# Substitutions in an antibody Fv against HypA

The target was the hydrogenase maturation nickel metallochaperone HypA from unclassified Candidatus Omnitrophota.

Target sequence: MHETHLIKNILKYLEEEEKVSSRKIRKVYIALSEFGGISREHFLEHYRQESRGSRWNNLDIEFKKRIFGPELEITRIDFNPLN

Starting Fv, with heavy chain (HC) and light chain (LC) each numbered sequentially: VH: EVQLQESGPSLVKPSQTLSLTCSVTGDSLTLHSWSWIRKFPGNKLEYMGYIELLDDRDYHPSLKSRISITRDTSKNQYYLQLNSVTTEDTATYYCARIFGLYWGQGTSVTVSS VL: DIVLTQSPATLSVTPGDSVSLSCRASQSIGKALHWYQQKSHESPRLLIKYASIRNSGIPSRFSGSGSGTDFTLSINSVETEDFGMYFCQQQYTKSVTFGGGTKLEIK

Modelled complex:
Amino acid sequence: MHETHLIKNILKYLEEEEKVSSRKIRKVYIALSEFGGISREHFLEHYRQESRGSRWNNLDIEFKKRIFGPELEITRIDFNPLN
Amino acid sequence: EVQLQESGPSLVKPSQTLSLTCSVTGDSLTLHSWSWIRKFPGNKLEYMGYIELLDDRDYHPSLKSRISITRDTSKNQYYLQLNSVTTEDTATYYCARIFGLYWGQGTSVTVSS
Amino acid sequence: DIVLTQSPATLSVTPGDSVSLSCRASQSIGKALHWYQQKSHESPRLLIKYASIRNSGIPSRFSGSGSGTDFTLSINSVETEDFGMYFCQQQYTKSVTFGGGTKLEIK
């Protein structure tokens, strides 16, 4: 499935971002293109399958729809606060 | 199944306003962006503009001064108005969902005196 | 505006030939490039979205590749129903633009 490849790349990216930053990711913001046809519900269904058994399975994800640009894009990442 | 159908005059005189209607079935206008695209003689395609949620609109810069796209959600129709037409506006006009996911059948419009 | 340049303008082939159509963008557009087919007296039909993803119902003989500025539509073993116009389109910005088209015609 095309979505499976996208999600595997997302998970790899998030793991790398935590490693580089030495911080825990709290929330991710994802833009989905209306033209691409990926719905929030369809994305989450595949995301839960691909993230099963990992800490990413319960990640807080916020979605927005766009009418142009990439099919799927991470637009923002929030980390846990520093002490 | 989403279907789009253009309707309107096939002949318009220079300096007049071209008015076209797109009738949509199988989807609601309120949920997506809806566009007008035209094809000139010689097979050149031009994006003209769109209307989306909350009547947000955007138009091709070259048409901005004379184009208007509106909608009537109760009829599930959206409209093109192109003012002050010239012979250079002769084209086949298409309505389209989201810049070309679905296309209407097209309506041929000739601008001639 | 992002200019899309398609080449060749016309491609004459015999059914069964394999062909490649080029689309080049005036700036990087990532993978936000789509391919359309328009046969005589028909509306355009979406073939490939996001450079390489076949739209639903499109035969597997159609494929797309590329990213950035250089994109290719490939047709493996052209069939008689494939003749017509092919357009690329970018949706990288809201100022959507099309290429000038490639005519695929029978030799």

Every structure and outcome here came from computational prediction, and none was measured in a laboratory.

## Step 1: LC A32V

Once LC A32V was introduced, the Fv became a tighter predicted binder. Ala32, in CDR-L1, had only grazed target Gly69, whereas valine packed against Gly69 and Pro70. LC Tyr50 also gained a hydrogen bond to the backbone of target Gly36. The branched side chain probably filled space beside the target loop that a methyl group could not. This variant became the reference, the best design so far.

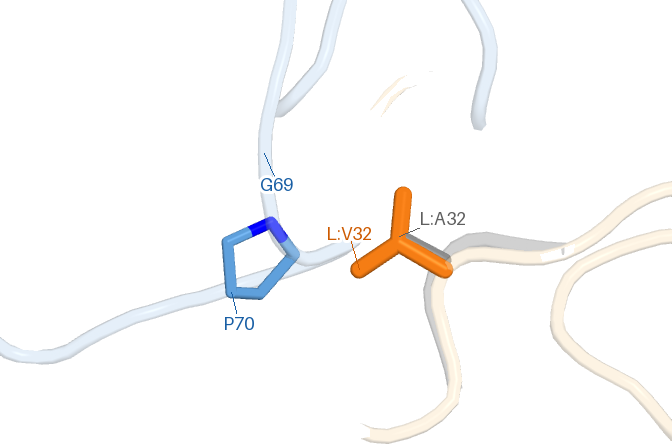
LC A32V beside target Gly69 and Pro70, with the old side chain gray, the new one orange and target residues blue. Only one of the repeated predictions is pictured each time, with dashes for its possible hydrogen bonds; some don't hold up in repeat predictions, and the text doesn't count them.

## Step 2: HC Y50Q, HC L101Y, LC Y50F and LC I53V

HC Y50Q, HC L101Y, LC Y50F and LC I53V, when placed in the reference, shifted predicted binding sharply for the worse. The variant could not be positioned reliably on the target. In the reference, HC Tyr50 lay against target Ile67, HC Leu101 against Phe35 and LC Ile53 against His2. LC Tyr50 hydrogen-bonded to target Ser33 and the Gly36 backbone while packing on Phe35, Gly36 and Glu71. Phenylalanine lacks the hydroxyl for such bonds, but no single substitution could be blamed, and none was kept.

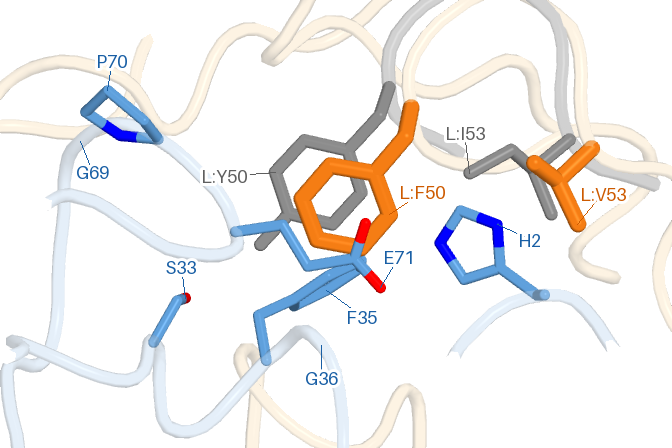
LC Y50F and I53V, laid onto the earlier design's pose, with target His2, Ser33, Phe35, Gly36 and Gly69 to Glu71.

## Step 3: LC Y50N

Between LC Y50N and the reference, predicted binding strongly favored the reference. No dependable complex emerged. Asparagine can form hydrogen bonds, but it was probably too short to reach target Ser33, and it offered no ring to cover Phe35, Gly36 and Glu71. Tyrosine stayed at this CDR-L2 position.

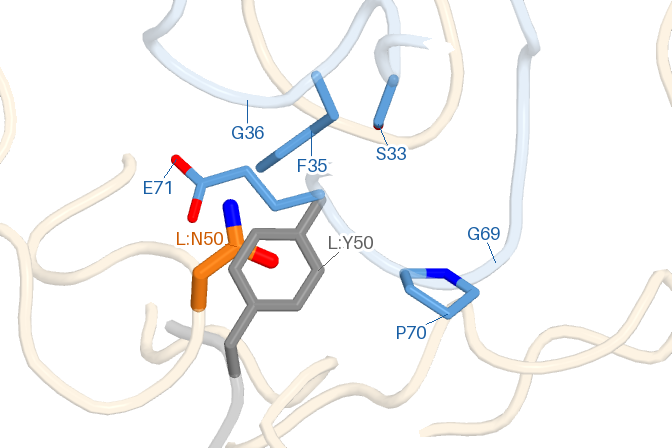
LC Y50N with target Ser33, Phe35, Gly36 and Gly69 to Glu71.

## Step 4: LC Y50L

With LC Y50L, the Fv became a far weaker predicted binder. Its placement was again uncertain. Leucine kept hydrophobic bulk but gave up the flat ring and the hydroxyl that could bond to target Ser33. Together with the asparagine result, this suggested that neither polarity nor hydrophobicity alone was enough. The substitution was dropped.

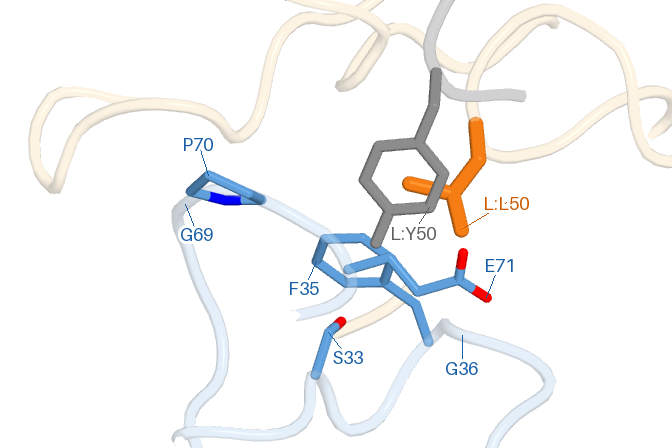
LC Y50L with target Ser33, Phe35, Gly36 and Gly69 to Glu71.

## Step 5: HC E52D, HC I98D, LC H34T and LC Y50L

Placing HC E52D, HC I98D, LC H34T and LC Y50L in the reference greatly weakened predicted binding. There was no trustworthy pose to inspect. In the reference, HC Glu52 brushed target Ile67, HC Ile98 packed on Glu34 and Phe35, and LC His34 on Phe35. Aspartate at HC 98 would have put like charges together, but LC Y50L had already caused a comparable loss alone, so the others could not be judged. The set was discarded.

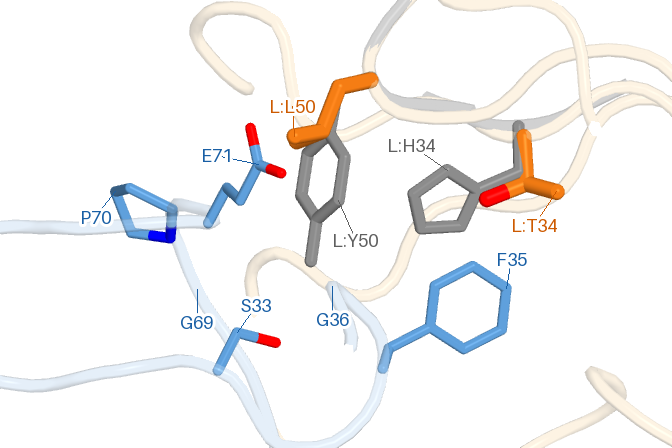
LC Y50L and H34T, laid onto the earlier design's pose, with target Ser33, Phe35, Gly36 and Gly69 to Glu71.

## Step 6: HC S33A

HC S33A against the reference gave the predicted binding advantage to the variant. Ser33, in CDR-H1, had hydrogen-bonded to target Glu34, including through the backbone. Alanine lost that bonding and packed on target Ile67. A small nonpolar group may have suited the neighboring isoleucine better, while the serine's bonding perhaps did little more than replace bonds to water. HC Ala33 was carried forward.

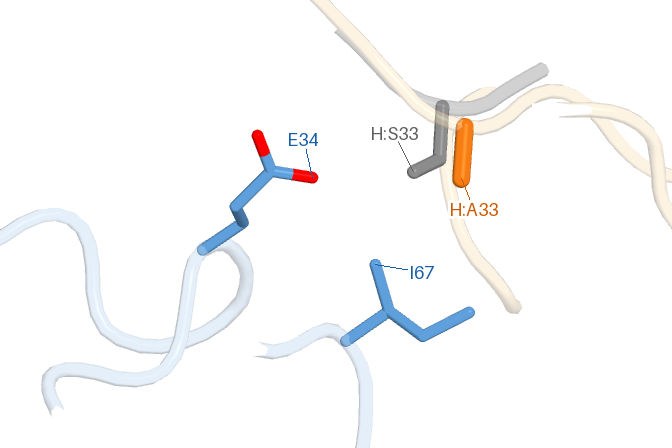
HC S33A with target Glu34 and Ile67.

## Step 7: HC L31E, HC L53D and HC F99V

Once HC L31E, L53D and F99V were introduced, the Fv was predicted to bind more tightly. Leu31 had skimmed target Glu34, and neither Glu31 nor Asp53 held a lasting contact. In CDR-H3, Phe99 had packed on target Ile67 and Phe68, while Val99 packed on Phe35 and Phe68.

Around them, HC Tyr50 moved from target Ile67 to Phe68, LC Val96 also met Phe68, and LC Gln91 gained a hydrogen bond to the Ile67 backbone. LC Tyr50 lost its bond to Gly36. The smaller valine may have let the target loop settle between the chains, although its effect was not isolated. All three substitutions entered the reference.

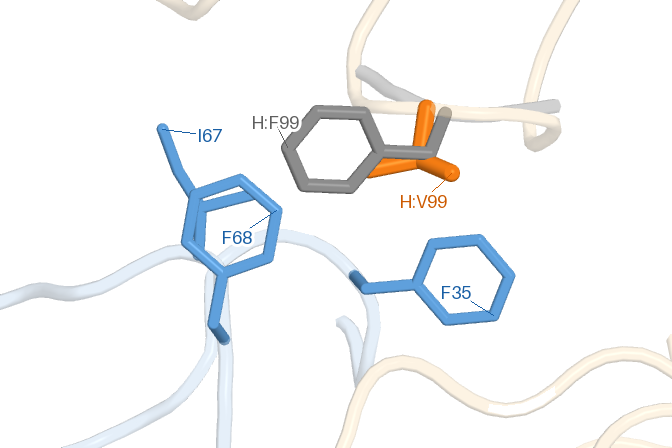
HC F99V with target Phe35, Ile67 and Phe68.

## Step 8: LC Y92L

LC Y92L, when placed in the reference, left predicted binding about where it was. Tyrosine and leucine at this CDR-L3 position made the same backbone-to-backbone hydrogen bond with target Gly69, which probably explained the tolerance. LC Tyr50 added packing on target Pro70 without evident benefit. The reference was retained.

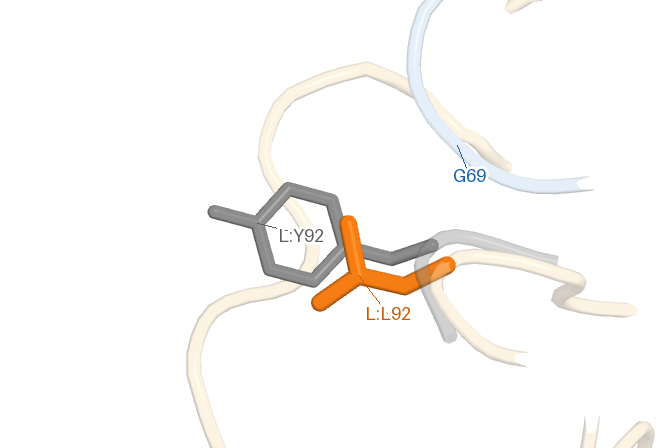
LC Y92L with target Gly69.

## Step 9: HC G100I, HC L101W and LC Y50Q

Comparing HC G100I, HC L101W and LC Y50Q with the reference gave the reference a large predicted binding advantage. The variant's position on the target was unresolved. HC Gly100 had lightly touched target Phe35 and HC Leu101 had packed on it, so larger residues may have crowded that ring. Removing LC Tyr50, with its bond to target Ser33, was an equally plausible cause. None was kept.

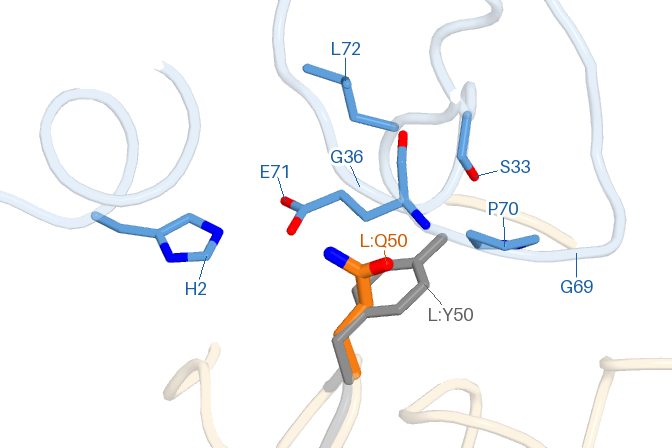
LC Y50Q, laid onto the earlier design's pose, with target His2, Ser33, Gly36 and Gly69 to Leu72.

## Step 10: HC L101D

With HC L101D, the Fv became a weaker predicted binder. Like leucine, aspartate packed on target Phe35, but a carboxylate was probably a poorer partner for the nonpolar ring in this setting. New contacts did not compensate: HC Tyr50 with target Ile67, LC Gln91 with Phe68, and a hydrogen bond from LC Lys49 to the Phe35 backbone. Leucine remained in the reference.

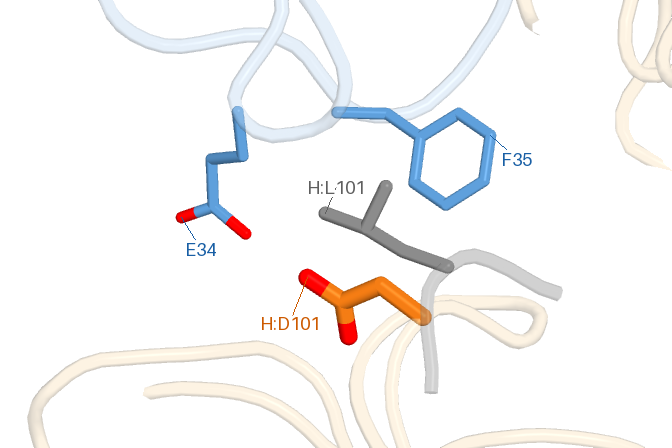
HC L101D with target Glu34 and Phe35.

## Step 11: HC I98G

HC I98G, when placed in the reference, shifted predicted binding unfavorably. Isoleucine had packed on target Glu34 and Phe35, while glycine made no persistent contact, likely leaving a gap and a looser CDR-H3. LC Lys49 switched its hydrogen bond from the backbone of target Gly36 to that of Phe35, and LC Gln91 lost its bond to Ile67. HC Ala33 gained a backbone bond to target Glu34 and HC Tyr50 met Ile67, but these were not enough. Isoleucine was retained.

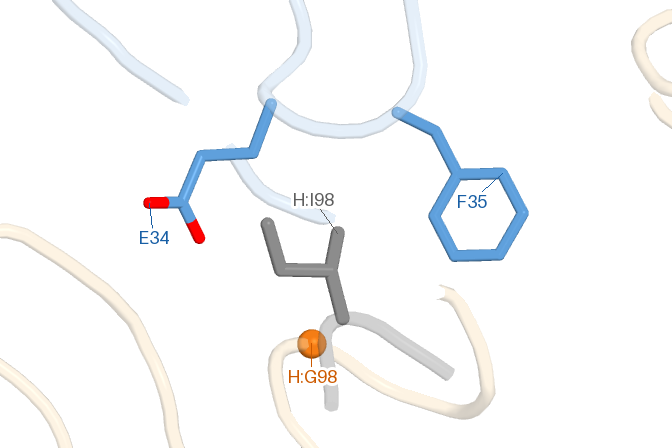
HC I98G with target Glu34 and Phe35.

## Step 12: HC E52S

HC E52S and the reference roughly tied in predicted binding. Glu52, in CDR-H2, had only marginal contact with target Ile67, and serine had no steady partner. HC Asp53 formed a salt bridge with target Lys65 but also came near the like-charged Glu34. HC Tyr50 gained packing on target Ile67 as LC Gln91 lost its bond there. These changes may have offset one another, and the substitution was not adopted.

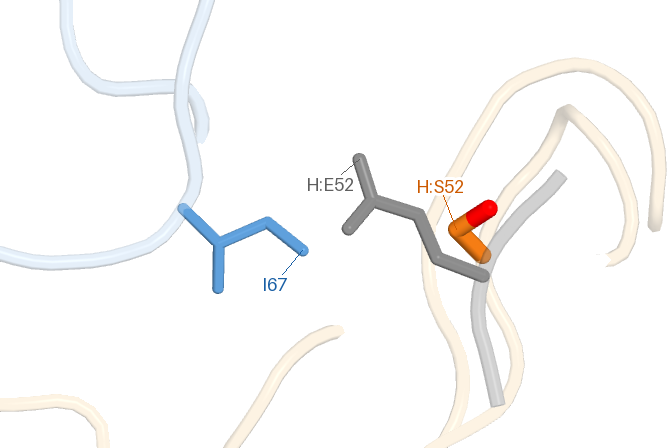
HC E52S with target Ile67.

## Step 13: HC D58G, HC L101D, LC Y92L and LC K94P

Once HC D58G, HC L101D, LC Y92L and LC K94P were introduced, predicted binding tightened. HC 58 had no regular target contact before or after. HC Asp101 still packed on target Phe35, LC Leu92 kept the backbone bond to Gly69, and LC Pro94 replaced lysine against Phe68. HC Ala33 gained a backbone hydrogen bond to target Glu34, HC Tyr50 packed on Ile67, and LC Lys49 bonded to the Phe35 backbone.

Alone, L101D had been unfavorable and Y92L neutral, which pointed to D58G, K94P or an effect of the combination. Proline might have stiffened CDR-L3 while offering Phe68 a nonpolar ring, but the contacts did not settle the cause. All four were carried forward.

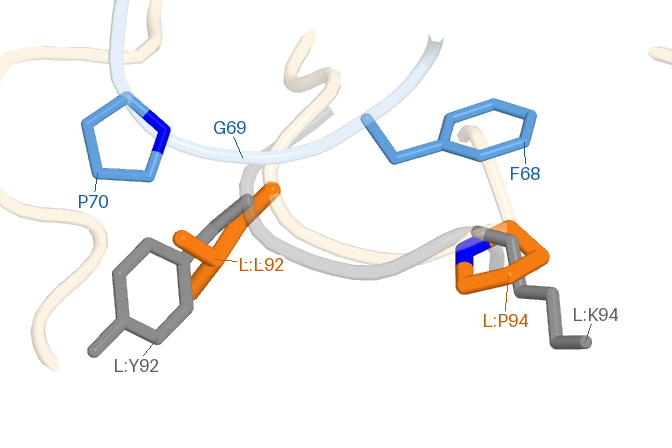
LC Y92L and K94P with target Phe68, Gly69 and Pro70.

## Step 14: LC Y50A

LC Y50A, when placed in the reference, sharply reduced predicted binding. Alanine still touched target Phe35 but lost the hydrogen bond to Ser33 and the packing on Gly36 and Glu71. LC Val32 picked up target Phe35 and LC Leu92 packed on Gly69. Across the interface, HC Ala33 lost its bond to target Glu34, and HC Glu52 drew away from Glu34 and Ile67. The tyrosine thus appeared to help orient the whole Fv, and it was kept.

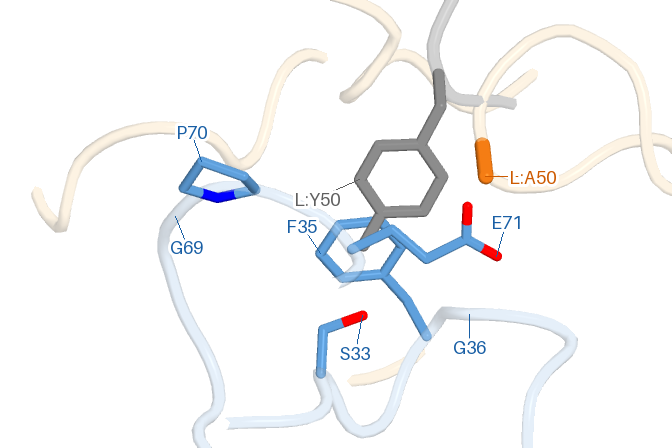
LC Y50A with target Ser33, Phe35, Gly36 and Gly69 to Glu71.

## Step 15: HC E31D

HC E31D versus the reference was about even in predicted binding. Both acidic side chains made only glancing contact with target Glu34 and Lys65. Shortening a peripheral residue while keeping its charge probably changed little, and glutamate stayed.

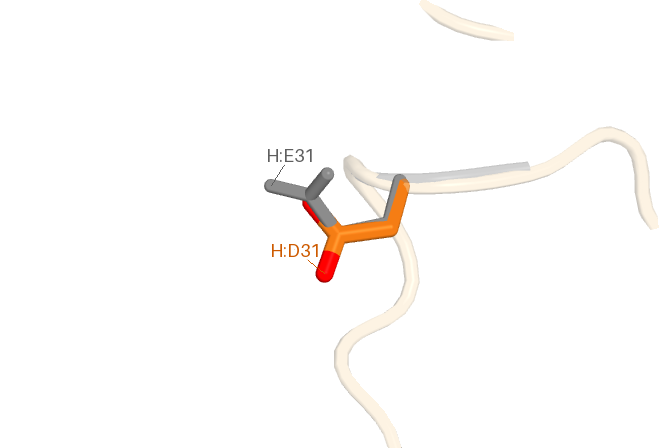
HC E31D, with no target residue near enough to be drawn.

## Step 16: LC I53Y

With LC I53Y, the Fv was predicted to bind neither more tightly nor more weakly. Tyrosine preserved isoleucine's packing on target His2 and added a hydrogen bond to it. At the edge of the site, competition from water may have left that bond worth little. The reference stood.

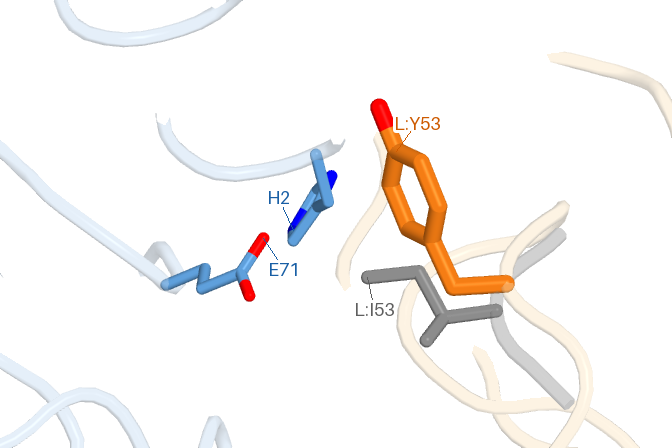
LC I53Y with target His2 and Glu71.

## The final design

The best design came from step 13 and was predicted to bind far better than the starting Fv, with a confidently modelled interface. It carried HC L31E, S33A, L53D, D58G, F99V and L101D, and LC A32V, Y92L and K94P.

Final sequence: VH: EVQLQESGPSLVKPSQTLSLTCSVTGDSLTEHAWSWIRKFPGNKLEYMGYIEDLDDRGYHPSLKSRISITRDTSKNQYYLQLNSVTTEDTATYYCARIVGDYWGQGTSVTVSS VL: DIVLTQSPATLSVTPGDSVSLSCRASQSIGKVLHWYQQKSHESPRLLIKYASIRNSGIPSRFSGSGSGTDFTLSINSVETEDFGMYFCQQQLTPSVTFGGGTKLEIK

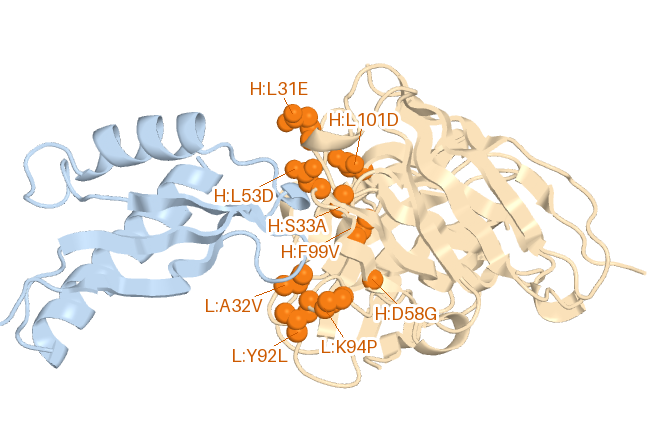
The whole final complex, with the target pale blue, the binder pale orange and side chains that differ from the start as orange spheres.

## What the predictions favored against HypA

The predictions favored enclosing target Phe35 with both chains: HC Ile98, Val99 and Asp101, and LC His34, Leu46, Lys49, Tyr50 and Gln91. Tyrosine at LC 50 was the clearest preference, combining broad packing with a hydrogen bond to target Ser33. HC 98 did better with a hydrophobic side chain than with glycine.

Along the target loop from Ile67 to Pro70, compact nonpolar residues were favored, notably alanine at HC 33 and valine at LC 32. Valine at HC 99 and proline at LC 94 were supported only in combinations. HC Tyr50 and LC Pro94 and Val96 packed on target Phe68, while LC Gln91 and Leu92 hydrogen-bonded to the loop's backbone. HC 31, HC 52, LC 53 and LC 92 tolerated alternatives without predicted gain.

The predictions argued against replacing LC Tyr50, removing the side chain of HC Ile98, or introducing aspartate at HC 101 on its own, even though the final design contained it.